# A nanobody interface on the helices of FlgN

The target is FlgN, a flagellar protein from Pantoea. The site is a largely helical surface on which tyrosines and aliphatic side chains lie among polar residues.

Target sequence: MSDTRERVKILLLDIKQDTQRYDGLTALLQQQREAMIAGNADALQQINAALLPLYQQLNDAALRRSDILQALKLASDSQGITQLLRYLPVPLAQQVESWWRTLEINARECQQLNARNGVLLTMQQETLESLTGAPSRTFVYSR

Starting nanobody: EVQLVESGGGVVQPGGSLRLSCVASRIAISSLVMAWYRQTPGNQRDWLATILPAGAINYADSVKGRFTVSRDNAKNTVYLQMNSLRPEDTALYYCRDLVHPYWGQGTLVTVSS

In silico complex, binder last:
Amino acid sequence: MSDTRERVKILLLDIKQDTQRYDGLTALLQQQREAMIAGNADALQQINAALLPLYQQLNDAALRRSDILQALKLASDSQGITQLLRYLPVPLAQQVESWWRTLEINARECQQLNARNGVLLTMQQETLESLTGAPSRTFVYSR
Amino acid sequence: EVQLVESGGGVVQPGGSLRLSCVASRIAISSLVMAWYRQTPGNQRDWLATILPAGAINYADSVKGRFTVSRDNAKNTVYLQMNSLRPEDTALYYCRDLVHPYWGQGTLVTVSS
């Protein structure tokens, strides 16, 4: 079916593009950490503004991927990608598998970088509490 | 395994308010890129808001001024405070980690007179 081939093309292009998006995300998360250590609030604001569109693009691609896999009656996770590879010519299947594995590695790396930056924020808030005697800012306002 | 559990949904009249919760297990909520989404009866998924580990928050234009995100690291929870609710806000609301997008069950919000 031509619709099936077009959906598969979109899925594969999204996977390829997401590997590039994760590269940009990793670089921004390292810059975020450096700005946090330096106390550079202006840099943090600019870095956060650049991060948000990348996360939205990754999520939009993930939702399209889930919808396409579901329309193909495949699992909506990594098993669905593995199932799809069986229907591709071998050279293309190998390339897509390589992109997918890279994407999974990059996603885990970004989670680890986010976790480190979250811990750093917590430590900075606790240090301020220790120096001032004031409670750390974990939940200040709930209107 | 990491799990995200939404709660706080219910039936409310137009103009009312609800506060939704997203509780994380086996991972610190402060390390996640958390986003709120909703799915309407037409199977349309709307992004509502995102909060970064470093504290920055961004909102969709459709909910700015009515919805507020907050995070309580001690309770491992992200909240969505929804005010001035309208019938078109009726949806299944759910939270996601945008780095590892897993599906949760969501919590239903119905706004009806």

All structures and binding effects here come from computation, not measurement, and may be mistaken. Residues are numbered sequentially along each chain, without an antibody numbering scheme. Each mutant is made from, and compared with, the best design so far, and its mutations are carried forward only where stated.

## The CDR loops against the helical surface

The mutant p.Val33Pro/p.Arg96Leu/p.Leu98Trp alters CDR1 and CDR3 together. Binder Val33 rests on target Tyr55, Arg96 grazes target Asn59 and Leu63, and Leu98 lies against target Tyr55 and Asn59. The combination is predicted to bind worse. No reliable pose emerges, and the loss cannot be assigned to any one mutation.

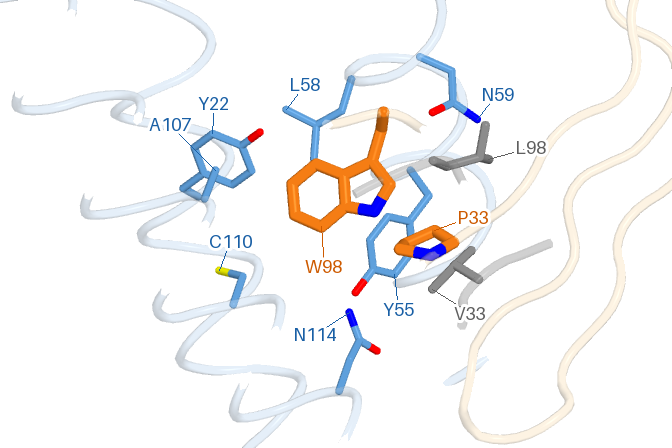
Mutations p.Leu98Trp and p.Val33Pro near target Tyr55 and Asn59, with old side chains in gray, new ones in orange and target residues in blue. In every panel, a dashed line is a polar contact in that particular model; the discussion ignores those that don't recur across predictions.

In CDR2, p.Ala54Lys replaces an alanine that lightly touches target Gln32 and Leu121. This is expected to reduce affinity. The binding geometry is uncertain, although a long, charged side chain may be hard to accommodate where a methyl group sat.

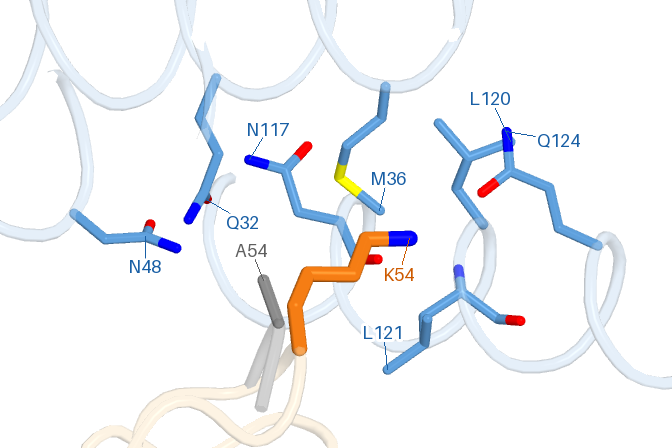
The p.Ala54Lys mutant laid onto the earlier design's pose, near target Gln32, Leu120 and Leu121.

The CDR1 mutation p.Ser31Leu enlarges a residue that sits against target Ala115. It is predicted to destabilize the complex severely. The new contacts cannot be placed with confidence, but a branched side chain plausibly crowds the target helix.

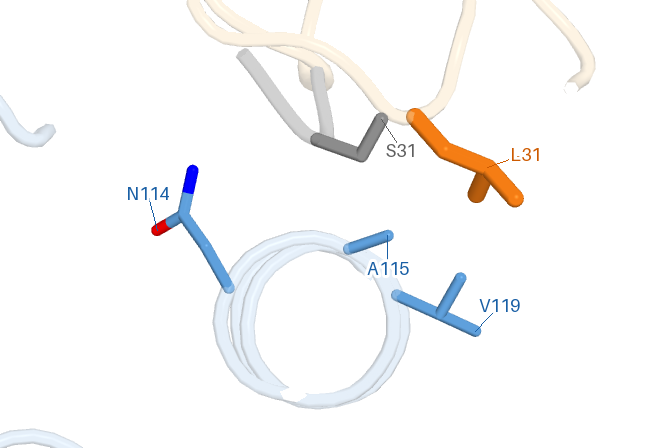
Mutation p.Ser31Leu beside target Asn114, Ala115 and Val119.

With p.Pro101Phe, an aromatic ring replaces the CDR3 proline lying on target Ala62. Predicted binding is essentially unchanged, and proline stays. The phenylalanine also meets Ala62, while the pose shifts and binder Val99 loses target Ala107. The larger side chain apparently finds no useful additional surface.

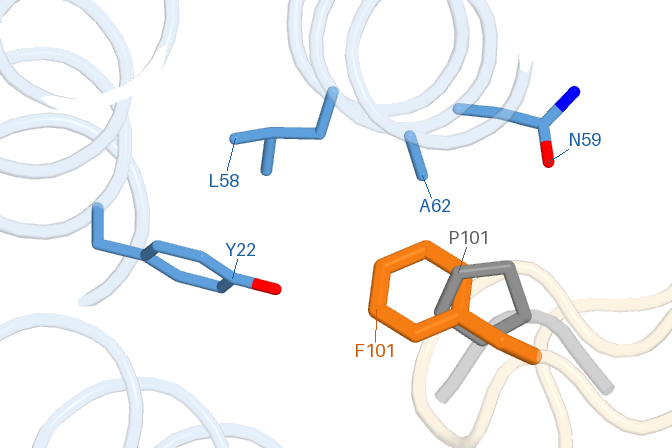
Mutation p.Pro101Phe with target Tyr22, Leu58, Asn59 and Ala62.

The mutation p.Asp97Val removes a CDR3 charge that only skims target Gln111. The mutant underperforms in silico and has no dependable pose. So slight a contact does not explain the loss; the aspartate may instead help to shape the loop.

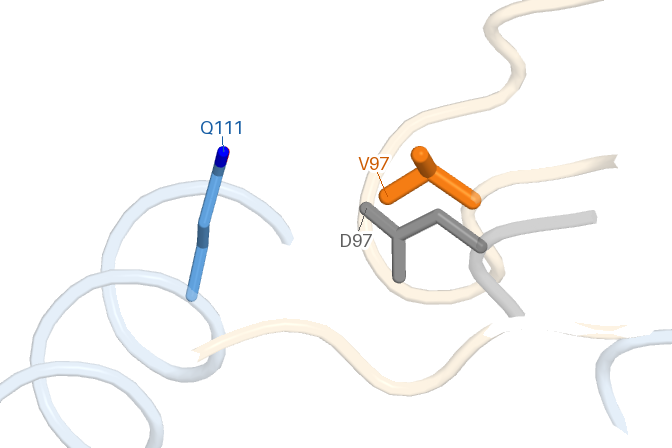
Mutation p.Asp97Val next to target Gln111.

Further along CDR3, p.Val99Gly deletes a side chain nestled among target Tyr55, Ala107, Cys110 and Gln111, at a position whose backbone hydrogen-bonds to target Tyr22. The result is a poorer predicted binder. Its pose is unresolved, but glycine would probably leave this hollow unfilled and loosen the loop.

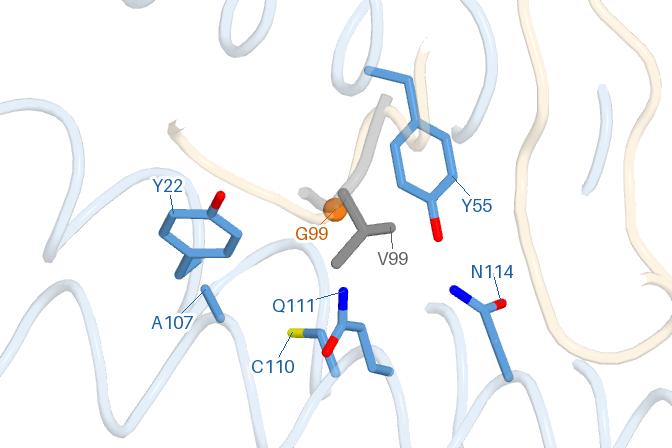
Mutation p.Val99Gly among target Tyr22, Tyr55, Ala107, Cys110 and Gln111.

Back in CDR1, p.Ser31Trp puts an indole in place of the serine adjoining target Ala115. The mutant is predicted to bind worse, with no trustworthy pose. Crowding is again a reasonable inference, although size alone does not set the penalty, since the smaller leucine costs more.

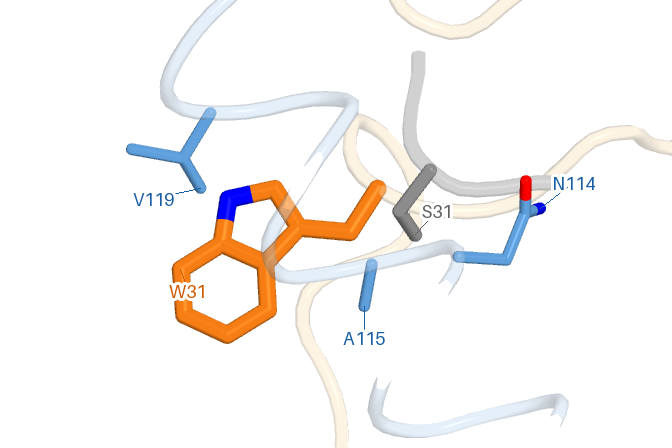
Mutation p.Ser31Trp beside target Asn114, Ala115 and Val119.

The mutation p.Met34Ile changes a CDR1 residue that has no persistent contact with FlgN. It is expected to enhance affinity, and this mutant becomes the best design so far. Isoleucine makes no steady target contact either, but binder Ala54 now settles against target Gln32. The effect seems indirect: this position usually faces the nanobody core, where a β-branched residue could adjust the neighbouring loops.

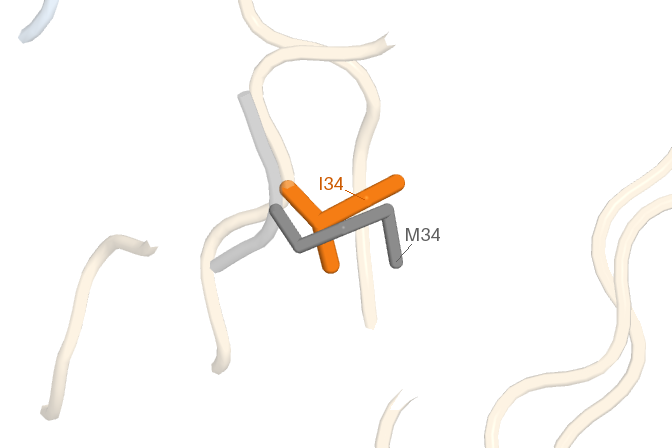
Mutation p.Met34Ile, with no target residue near enough to be drawn.

## CDR3 and the surface around target Tyr22 and Tyr55

On the Ile34 background, p.Leu98Ile/p.His100Gly/p.Pro101Leu remodels CDR3. Beforehand, binder Leu98 contacts target Tyr55 and Asn59, His100 only brushes target Ala107 and Arg108, and Pro101 lies on target Ala62. The mutant is predicted to bind far better, and all three mutations are carried forward.

In a shifted pose, Ile98 keeps the leucine's partners, Gly100 lightly touches target Tyr22 and Gln111, and Leu101 reaches target Tyr22, Trp100, Leu103, Glu104 and Ala107. In the binder framework, Tyr37 gains target Leu63, Gln44 meets target Asp67, and Gln39 hydrogen-bonds to target Gln70. Binder Arg45 loses its salt bridge to Asp67, while Pro53 and Ala54 leave target Asn114 and Gln32, respectively. Burial of Leu101, perhaps allowed by the flexible glycine, is a plausible cause, but this mutant does not separate the contributions.

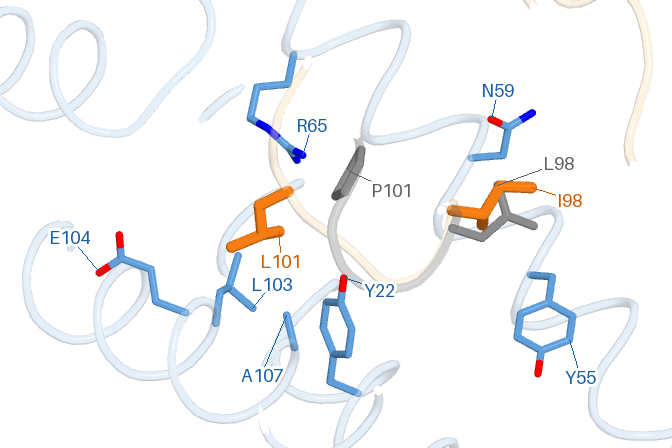
Mutations p.Pro101Leu and p.Leu98Ile with target Tyr22, Tyr55, Asn59, Leu103 and Ala107.

The mutation p.Val99Leu lengthens a side chain now surrounded by target Leu25, Tyr55, Cys110 and Gln111. A large reduction in affinity is expected. Leucine retains these neighbours and the backbone hydrogen bond to target Tyr22, and adds target Asn114. The pose moves, giving binder Leu101 a backbone hydrogen bond to target Arg65 and bringing binder Trp103 onto target Ala62. These gains do not explain the result; leucine may fit the hollow only by displacing the nanobody.

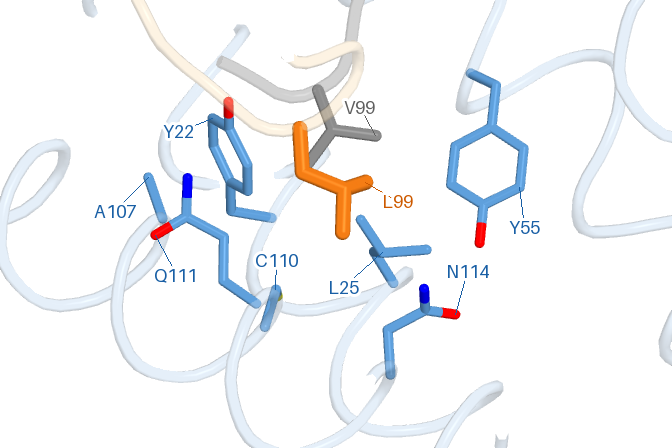
Mutation p.Val99Leu among target Tyr22, Leu25, Tyr55, Cys110 and Asn114.

At the adjacent position, p.Ile98Gln substitutes an amide for the hydrocarbon touching target Tyr55 and Asn59. This is predicted to destabilize the complex. Glutamine contacts target Tyr55 and Tyr141 in an altered pose. Binder Val33 trades Tyr55 for target Asn114, Leu32 gains target Gln111, and Tyr37 no longer leans on target Asn59 and Leu63. Binder Glu1 also approaches the like charge of target Glu104. A nonpolar residue at 98 probably helps to keep the central interface in register.

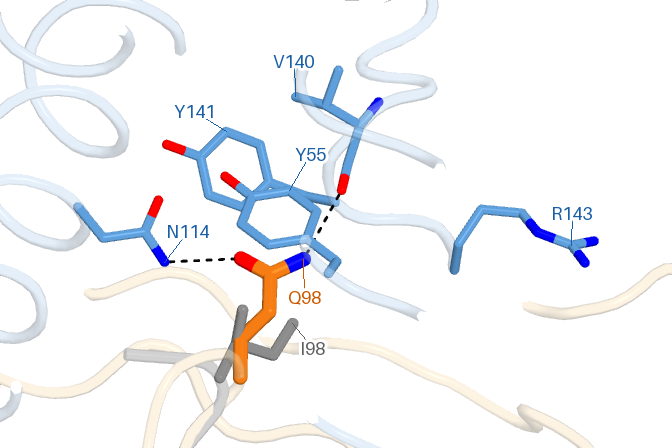
Mutation p.Ile98Gln, with the old binder laid onto the new pose, near target Tyr55, Asn114 and Tyr141.

## The nonpolar patches and their margins

In CDR2, p.Leu52Tyr replaces the binder leucine that lies against Tyr55 and the target's own Leu52. The mutant performs about equally in silico, so leucine is retained. Tyrosine touches the same target residues, suggesting that either side chain covers this patch adequately.

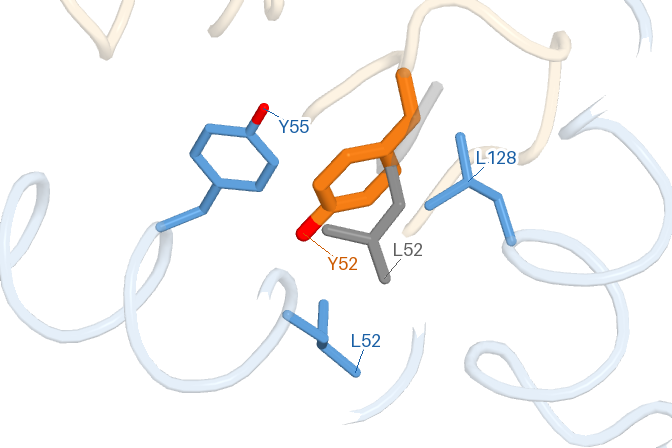
Binder mutation p.Leu52Tyr facing target Leu52, Tyr55 and Leu128.

The reversion p.Leu101Pro removes the leucine that contacts target Tyr22, Trp100, Leu103, Glu104 and Ala107. It yields a much poorer predicted binder. Of those partners, proline keeps only Leu103 and Ala107, while adding a backbone hydrogen bond to target Arg65. As the pose shifts, binder Val33 leaves target Tyr55, binder Arg96 replaces Tyr37 in hydrogen bonding to target Asn59, and binder Glu1 nears target Glu104. This mutant isolates Leu101 as important in the remodelled loop, probably because it fills a largely hydrophobic patch, without showing that leucine alone would suffice in the original loop.

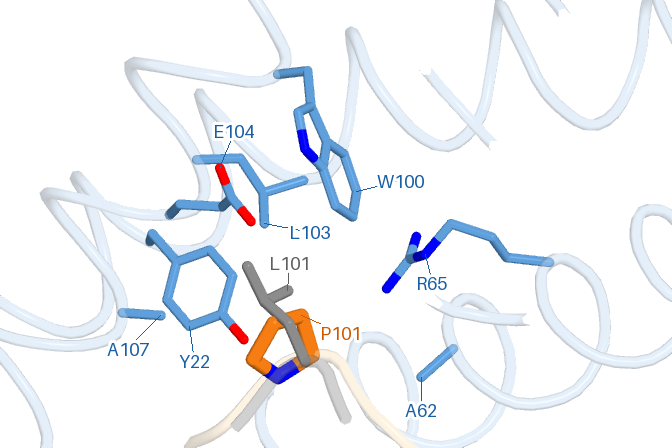
Mutation p.Leu101Pro with target Tyr22, Arg65, Trp100, Leu103 and Ala107.

The mutation p.Val99Ala trims the side chain held by target Leu25, Tyr55, Cys110 and Gln111. In silico, it underperforms by a wide margin. The backbone hydrogen bond to target Tyr22 survives, but the side-chain packing disappears, and binder Leu52 loses target Tyr55. Taken with glycine and leucine, this suggests a hollow closely matched to valine.

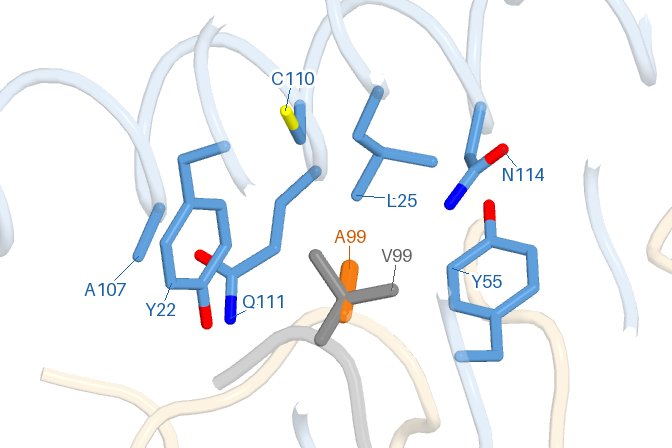
Mutation p.Val99Ala among target Tyr22, Leu25, Tyr55, Cys110 and Gln111.

In CDR1, p.Ser31Gly removes the serine side chain resting on target Ala115. The change is predicted to stabilize the complex and is kept. Glycine only grazes target Asn114, Ala115 and Gly118, yet binder Ile27 now reaches target Gln111, and binder Leu52 and Pro53 meet target Tyr141. Removing the side chain may let the loops settle closer, consistent with the penalties for leucine and tryptophan.

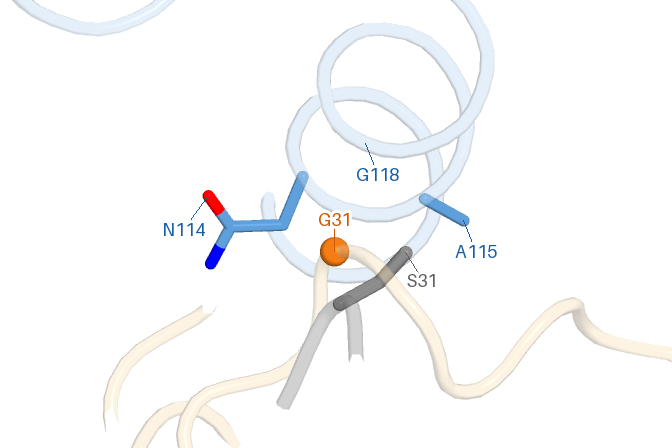
Mutation p.Ser31Gly beside target Asn114, Ala115 and Gly118.

## The interface as a whole

The best design overall carries p.Ser31Gly/p.Met34Ile/p.Leu98Ile/p.His100Gly/p.Pro101Leu. It is predicted to bind far better than the starting nanobody, and its interface is modelled with confidence.

Final sequence: EVQLVESGGGVVQPGGSLRLSCVASRIAISGLVIAWYRQTPGNQRDWLATILPAGAINYADSVKGRFTVSRDNAKNTVYLQMNSLRPEDTALYYCRDIVGLYWGQGTLVTVSS

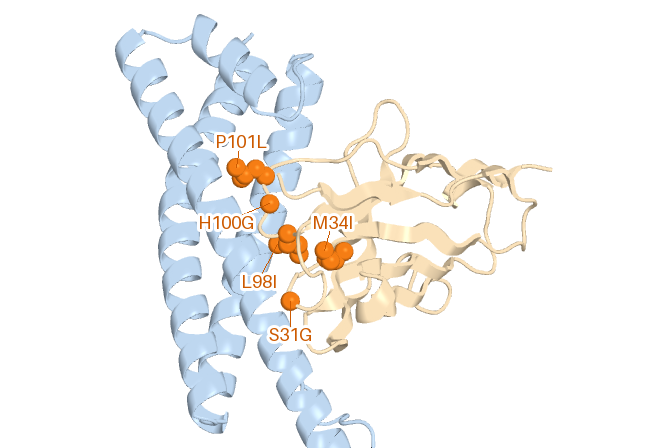
The whole final complex, with FlgN in pale blue, the nanobody in pale orange and side chains that differ from the start as orange spheres.

The predictions favor a binder anchored by well-fitted aliphatic residues in CDR3. Valine at 99 occupies the hollow lined by target Leu25, Tyr55 and Cys110, with its backbone bonded to target Tyr22. Leucine at 101 covers the patch around target Trp100 and Leu103, and a nonpolar residue such as isoleucine at 98 lies over target Tyr55 and Asn59. Glycine at 100 accompanies them, although its own contribution is untested. Hydrogen bonds surround this core: binder Tyr37 and Arg96 to target Asn59, Asp97 to target Gln111, Tyr102 to target Glu104, and framework Gln39, Gln44 and Arg45 to target Gln70, Asp67 and Ser66, respectively.

Elsewhere in the binder, the predictions favor glycine at 31 and isoleucine at 34, and accept leucine or tyrosine at 52. They disfavor bulk at 31, lysine at 54, valine at 97, glutamine at 98, proline at 101 in the remodelled loop, and every tested replacement of Val99, whether smaller or larger.